Biochemist: Which surface of the target does the binder cover? The target is a GrpB-like predicted nucleotidyltransferase (UPF0157 family) from Flavobacteriaceae, and the design is a 63-residue minibinder.

Target: MLIQPYTSDWKANFEQLKRELENGLSGITICIEHVGSTSIPNLDSKPIIDIDIIYNVASDFEPIKSKLEKIGYYHNGNQGIEERDVFKRNGTSINPILDTITHHLYVCPKTSIALERHILFRDFLRKNDWARLEYQDLKYKIA

Starting binder: DDFKEFIKAVKEFLEILKNNLDDEQDEKFKNMLKEFLKELSDAEDDPSESTIDALIFIFDFLF

Backbone model:
């Protein structure tokens, strides 16, 4: 897909997705984080919203999976990465927000190393313009 | 091949970040960069199922 200039629309898109996920996961204590390139202001990126859903106790995973399936996701395993489970839209087109805004959805326990890496990278690039510019150069070089 | 050129480009980026960190407040981030560099080097030297899975994470992570 094509790299696009940063737009504040990505934050607005994340907030719409977050609201729908909070509604669908009502009754389970979770946190929802915007991660990946679109979460970093002034970084050019593919317009894909990366989302981590964070749960506190291992027994919450199956209820989260069940509720996500009810709102049109399927569980696509962890793809070889421990404690980062992937969920994808199942194609039934039942939610205008979740089916229109392109996103990647991950579910992680709060102790996940994959989650920690997502947050560390995001937070560092948010604070360090020089690193963000290096990362943007890499994205264009590889594109 | 394109795969090795990709790994090289990502390693160069990670080295630039690692080499420009200089204080204790960035220790966890620096350790993560070191882990990524090792995982990339391991996959470059011996592409196996487990080293390819590590590359897939880094690729998904970055792109």
């Amino acid at each position: 897909m094509l790299i696009q200039p940063y737009t504040s629309d990505w934050k607005a898109n994340f907030e719409q997705l977050k609201r729908e996920l909070e509604n669908g996961l009502s009754g389970i204590t979770i946190c929802i984080e915007h991660v990946g390139s679109t979460s970093i202001p002034n970084l050019d990126s593919k317009p894909i919203i990366d989302i981590d859903i964070i749960y506190n106790v291992a027994s919450d995973f199956e209820p989260i999976k069940s509720k996500l399936e009810k709102i049109g996701y399927y569980h696509n395993g962890n793809q070889g990465i421990e404690e980062r489970d992937v969920f994808k839209r199942n194609g039934t087109s039942i939610n205008p927000i979740l089916d229109t805004i392109t996103h990647h959805l991950y579910v992680c326990p709060k102790t996940s190393i994959a989650l920690e890496r997502h947050i560390l990278f995001r937070d560092f690039l948010r604070k360090n313009d020089w690193a963000r510019l290096e990362y943007q150069d890499l994205k264009y070089k590889i594109a | 091949d394109d795969f090795k050129e990709f790994i090289k480009a990502v390693k160069e980026f990670l080295e630039i970040l690692k080499n420009n960190l200089d204080d204790e407040q960035d220790e966890k981030f620096k350790n993560m960069l070191k882990e990524f560099l090792k995982e990339l080097s391991d996959a470059e030297d011996d592409p196996s199922e487990s080293t390819i899975d590590a590359l897939i994470f880094i690729f998904d992570f970055l792109f």

Structural biologist: Its three helices cover a mostly helical surface from target A114 to I142, plus a loop around I81. All structures and binding effects here come from computation, not measurement. Each variant is compared with the parent sequence, the best design so far.

Biochemist: Does A9->L with D26->E in the binder hurt or help binding?

Structural biologist: It hurts predicted binding badly. Binder A9 sits against target K141 and I142, while D26 grazes target F124. Leucine may be too bulky there, but the variant cannot be placed reliably, so the cause is uncertain.

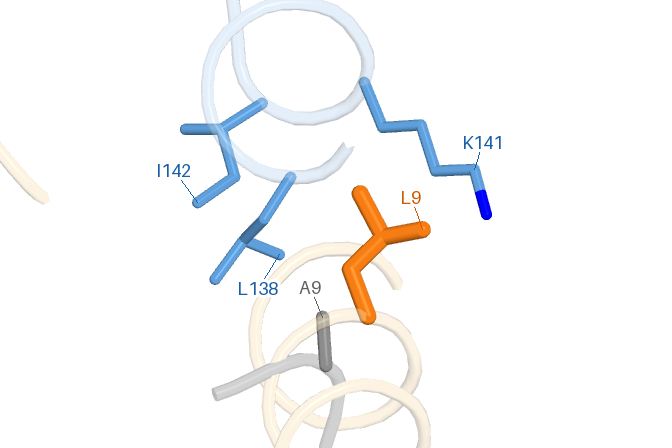
A9->L near target L138, K141 and I142, with the old side chain gray, the new one orange and target residues blue. Dashes in these pictures mark polar contacts in a single prediction; some don't hold up in repeat predictions, and the text doesn't count them.

Biochemist: Does E35->Q with D53->S damage binding?

Structural biologist: It doesn't; predicted binding is about level. Binder Q35 replaces a salt bridge to target R117 with a hydrogen bond, which may suffice. Position 53 only skims the target loop either way.

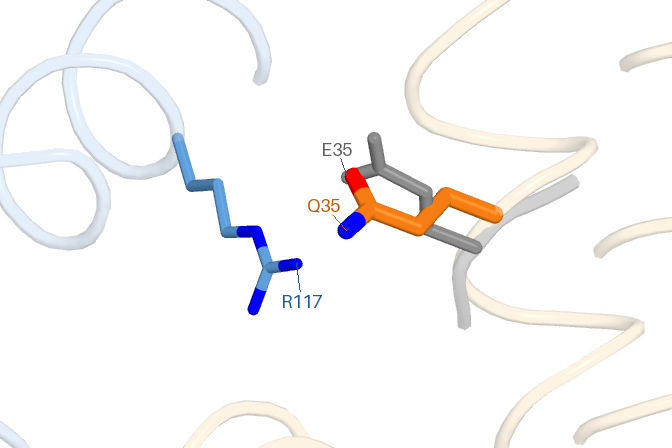
E35->Q beside target R117.

Biochemist: Is binding diminished in the F57->P, F63->L variant?

Structural biologist: No, it is essentially undiminished in the prediction. Binder F57 touches target I81, R84, A114, R117 and H118, whereas proline keeps only I81. L63 retains target I142 but loses L138 and K139. Neither aromatic ring appears essential.

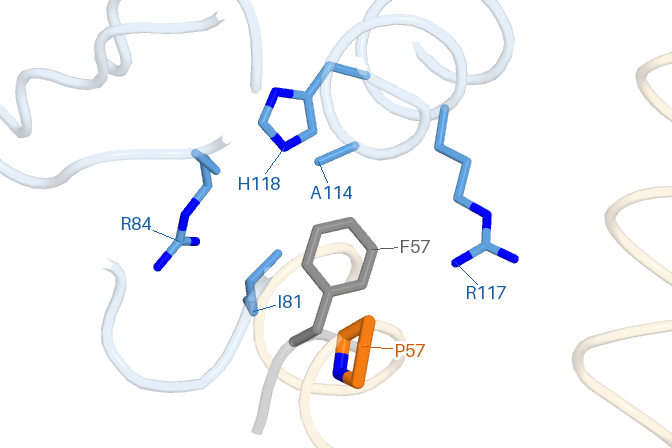
F57->P among target I81, R84, A114, R117 and H118.

Biochemist: What is the expected effect of E12->R with F29->Y?

Structural biologist: It is expected to diminish binding greatly. Binder R12 puts a positive charge near target K141. Y29 still meets target L120, F121 and F124, but brings a hydroxyl to that hydrophobic patch. Charge repulsion, the cost of burying a polar group, or both could be responsible.

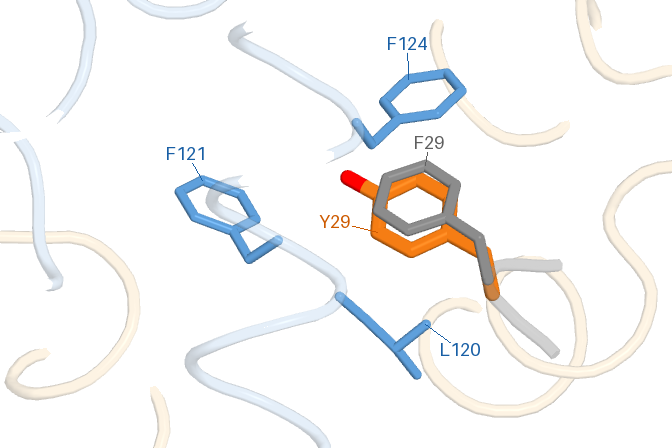
F29->Y beside target L120, F121 and F124.

Biochemist: How does F29->L with F61->I alter the interaction?

Structural biologist: The modelled interaction is diminished. Binder L29 keeps target L120 and F124 but no longer reaches F121, while I61 retains target R117, H118 and F121. Poorer filling at 29 is plausible, though the mutations aren't separated.

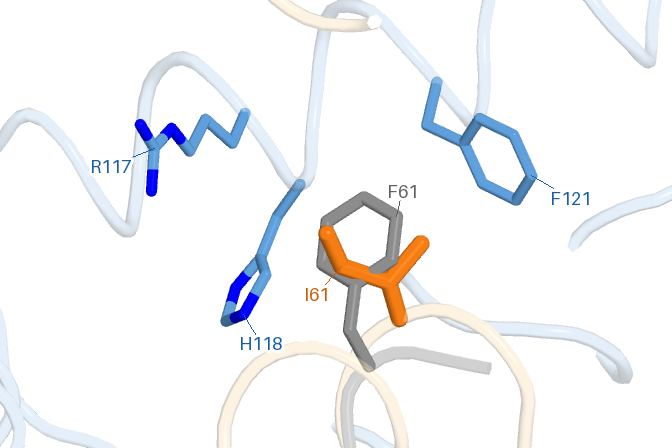
F61->I beside target R117, H118 and F121.

Biochemist: Does L17->R with F29->L hurt or help?

Structural biologist: It hurts severely in the prediction, leaving no dependable binding arrangement. Binder L17 normally rests on target W130 and A131. Arginine would bring charge into that nonpolar contact, perhaps compounding the loss of the ring at 29.

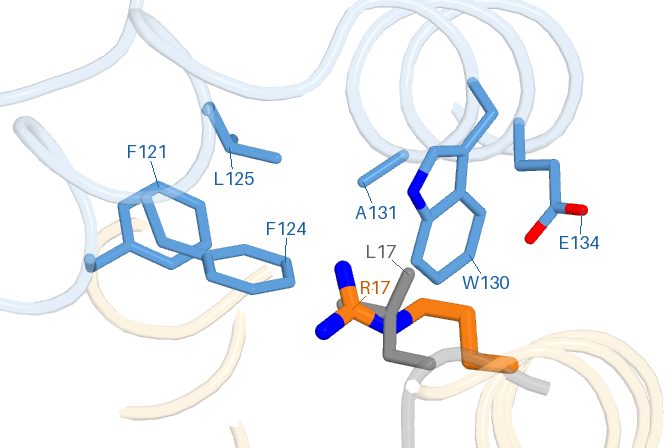
L17->R near target F124, W130, A131 and E134.

Biochemist: Does I16->A with F61->W damage binding?

Structural biologist: It does; predicted binding suffers. Binder A16 gives up packing against target E134. W61 keeps target H118 and F121, trades R117 for V35 and G36, and makes a backbone hydrogen bond to Y135. Either the shorter residue or the bulkier ring could carry the cost.

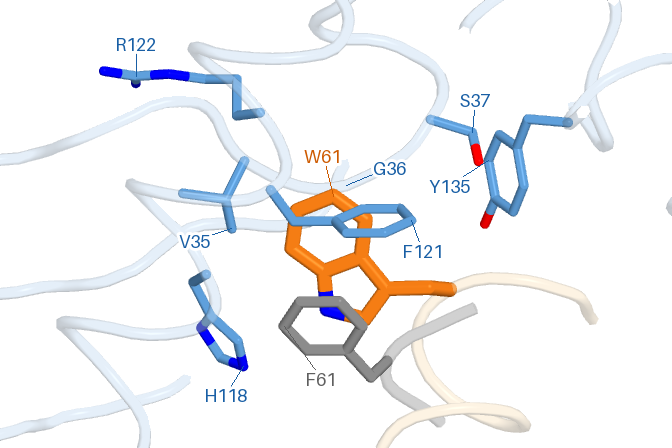
F61->W among target V35, G36, H118, F121 and Y135.

Biochemist: Is binding diminished with N20->G and F61->V?

Structural biologist: No; it is predicted to be enhanced, and this becomes the parent sequence. Binder G20 largely releases target W130, and V61 keeps target R117 and F121 but leaves H118. Binder I56 and D60 now lie against target I81, with D60 also packing against R84. The smaller valine may let the third helix settle toward that loop, though glycine could contribute too.

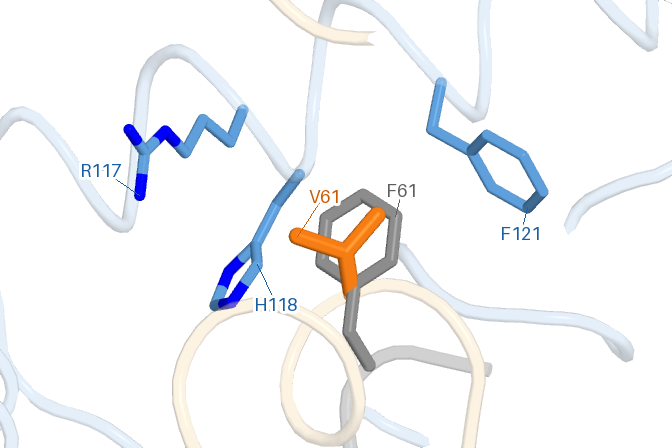
F61->V beside target R117, H118 and F121.

Biochemist: What should I expect from F6->I with L21->M?

Structural biologist: They are expected to diminish binding. Binder I6 still touches target I142, and M21 keeps target F124 while adding W130. These contacts don't explain the decline.

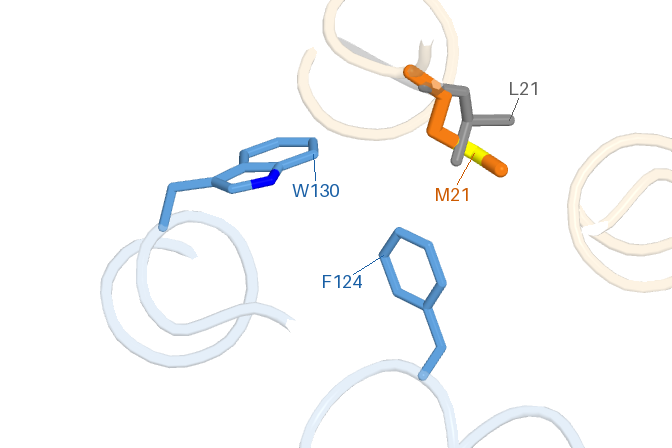
L21->M beside target F124 and W130.

Biochemist: How does I56->V with D60->F change the interaction?

Structural biologist: The computed interaction is diminished. Binder D60 has a salt bridge to target R84 and a hydrogen bond to H118. Phenylalanine forfeits both, lying against target D50, Y106 and H118 instead. V56 keeps target I81 but loses G80. The new packing probably fails to repay those losses.

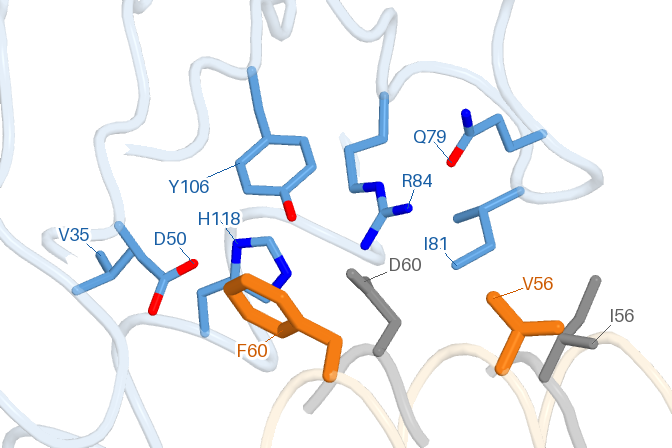
D60->F and I56->V near target D50, I81, R84, Y106 and H118.

Biochemist: Does S50->E with I56->K hurt or help?

Structural biologist: It helps predicted binding, and both mutations join the parent sequence. Binder K56 preserves packing against target G80 and I81 and adds a hydrogen bond to the G80 backbone. Lysine's hydrocarbon stem and polar tip seem suited to this loop. Binder E50 makes no lasting contact, but an indirect contribution remains possible.

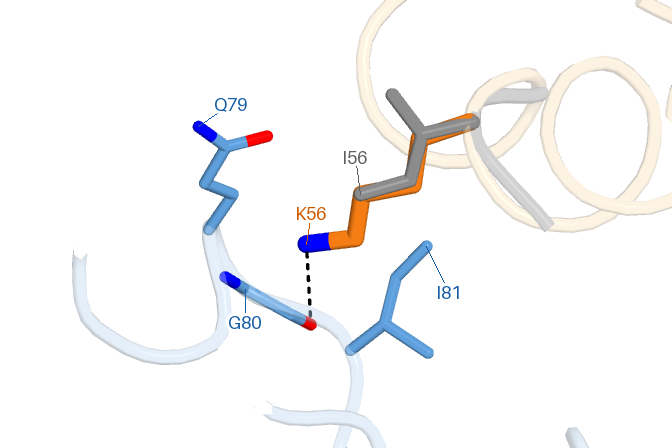
I56->K beside target Q79, G80 and I81.

Biochemist: Does D1->P with N31->S damage binding?

Structural biologist: It does; modelled binding suffers. Neither original residue consistently touches the target, and afterward only binder P1 brushes target I142. The contacts offer no clear reason.

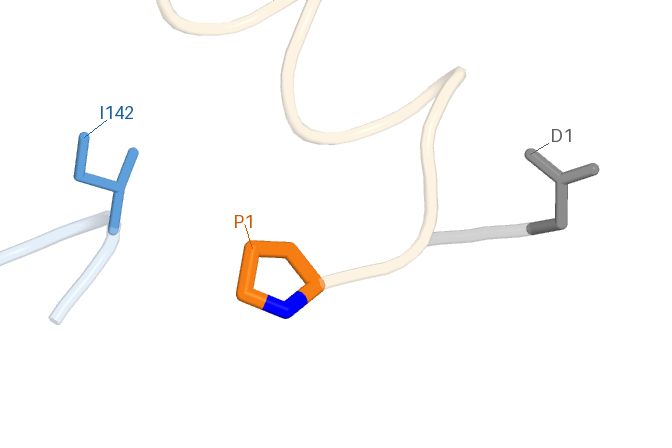
D1->P near target I142, with the old binder laid onto the new pose.

Biochemist: Is binding diminished in the L21->P, F29->T variant?

Structural biologist: Yes, it is predicted to be diminished. Binder position 21 moves from target F124 to W130, and T29 keeps target F124 but loses L120 and F121. Small, polar threonine probably covers that patch poorly.

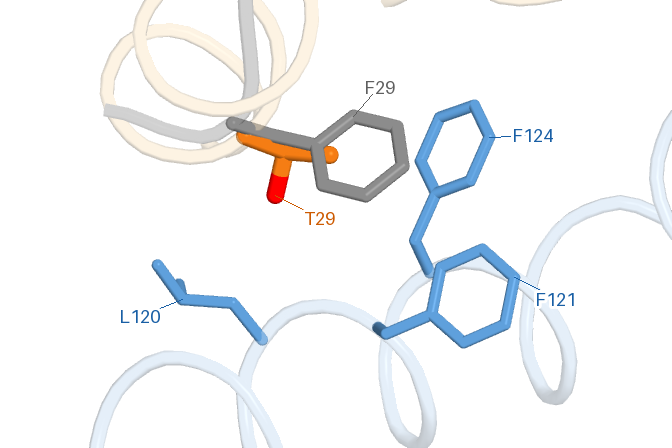
F29->T beside target L120, F121 and F124.

Biochemist: What is the expected effect of D23->I with D26->E?

Structural biologist: Binding is expected to fall sharply, with no trustworthy placement of the binder. Its D23 has no regular target partner and D26 only grazes target F124, so direct contacts don't explain this. Both variants containing D26->E fare very poorly, but neither isolates it.

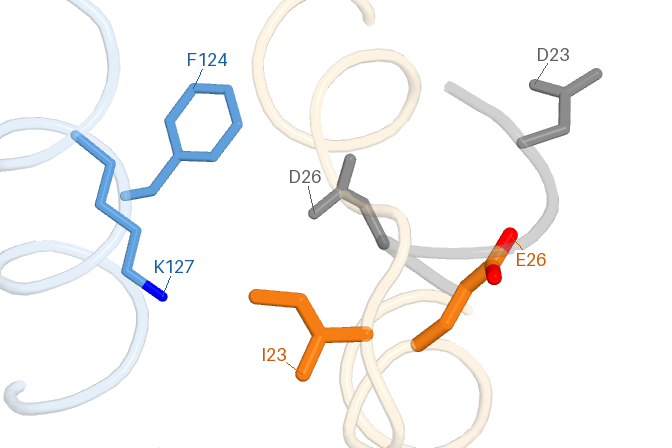
D26->E and D23->I near target F124 and K127.

Biochemist: How does F29->T with L62->V alter the interaction?

Structural biologist: The predicted interaction is greatly diminished. Binder T29 again keeps only target F124, while V62 loses the packing against target F121 and the backbone hydrogen bond to Y135. The binder shifts, and its K56 leaves the target loop. Withdrawing both side chains from target F121 may loosen the whole interface.

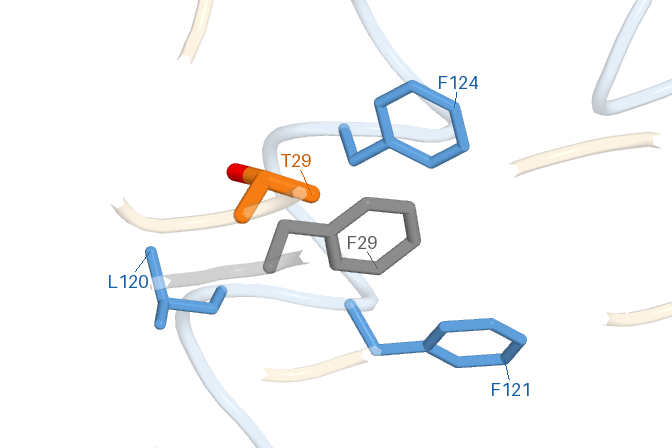
F29->T near target L120, F121 and F124.

Biochemist: Does F29->V with F36->K hurt or help?

Structural biologist: It hurts greatly in the prediction, and no reliable complex emerges. Valine offers less surface than binder F29 to target L120, F121 and F124. Lysine puts a positive charge where binder F36 rests against target R117. Both are plausible liabilities.

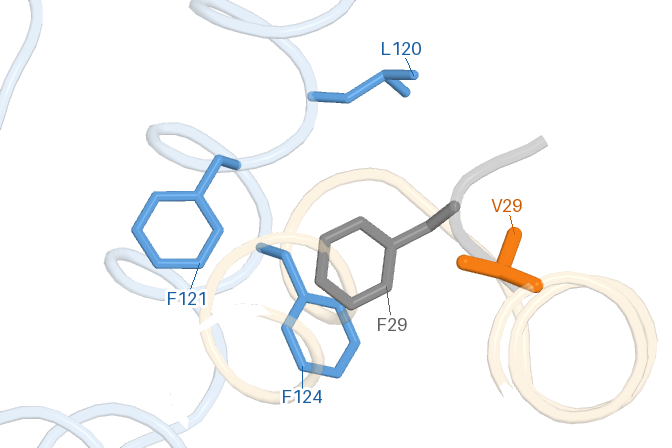
F29->V near target L120, F121 and F124, with the variant laid onto the earlier design's pose.

Biochemist: Does L21->P with D45->K damage binding?

Structural biologist: It doesn't; predicted binding is roughly stable. Binder P21 again exchanges target F124 for W130, and position 45 stays out of contact. Since proline is tolerated here, F29->T is the likelier cause of the earlier decline with L21->P.

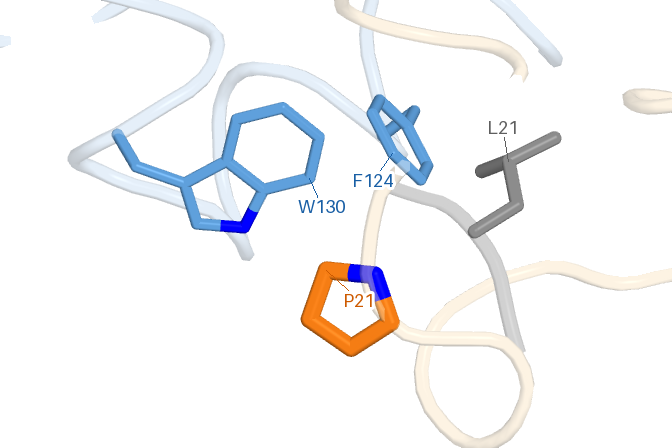
L21->P beside target F124 and W130.

Biochemist: Is binding diminished with I16->L and L17->F?

Structural biologist: Yes, predicted binding is much diminished, and the binder's position becomes uncertain. Its I16 normally lies against target E134, and L17 against target W130 and A131. Both replacements are hydrophobic, which suggests that shape and size matter here too.

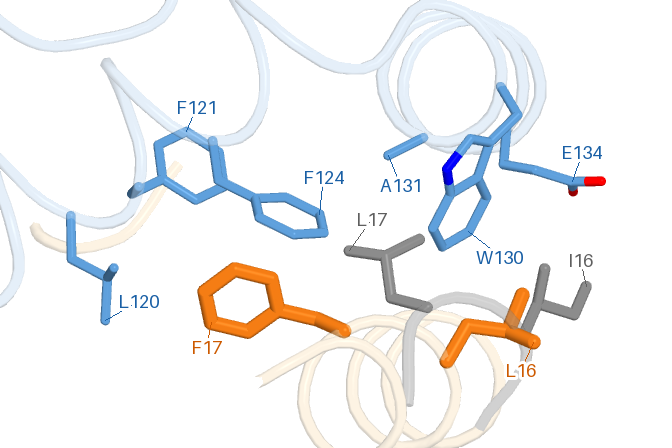
L17->F and I16->L near target F121, F124, W130, A131 and E134.

Biochemist: What should I expect from D60->A with F63->R?

Structural biologist: They are expected to diminish binding greatly. Binder A60 loses the salt bridge to target R84 and the hydrogen bond to H118. R63 leaves target I142 for a salt bridge with D50 and hydrogen bonds to S37, H104, Y106 and Y135, but also approaches R84. Replacing that arginine's acidic partner with a nearby positive charge may outweigh the new bonds.

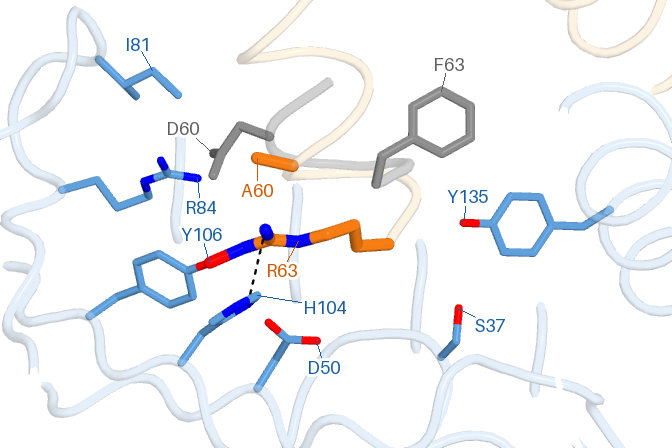
F63->R and D60->A among target S37, D50, R84, H104, Y106 and Y135.

Biochemist: Which design is best overall?

Structural biologist: The one carrying N20->G, S50->E, I56->K and F61->V. It is predicted to bind far better than the start, with a confidently modelled interface.

Final binder: DDFKEFIKAVKEFLEILKNGLDDEQDEKFKNMLKEFLKELSDAEDDPSEETIDALKFIFDVLF

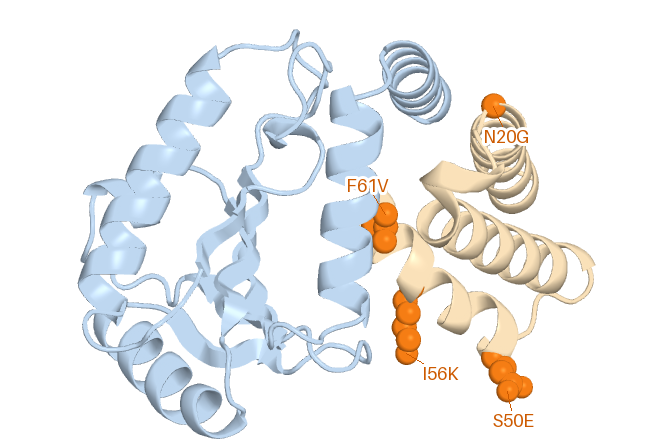
The final complex, with the target pale blue, the binder pale orange and side chains that differ from the start as orange spheres.

Biochemist: What does this target want from a binder?

Structural biologist: The predictions favor a closely fitted hydrophobic center, although paired mutations make individual roles an inference. Binder F29 spans target L120, F121 and F124, and every variant replacing it fares worse. Binder I16 and L17 fit against target W130, A131 and E134, while compact V61 and L62 meet target F121. Binder F13 and M32 also touch that ring, but are never varied.

Around this center, they favor complementary polar groups: an acid at binder 60 for target R84 and H118, lysine at 56 for the target G80 backbone, and an acid or amide at 35 for target R117. There seems to be some latitude at binder 21, 57 and 63.

They argue against smaller or more polar residues at binder 29, shortening 62, added bulk at 9, 17 or 61, and charge at 17. They also counsel keeping binder D26, and avoiding positive charges beside target R84, R117 or K141.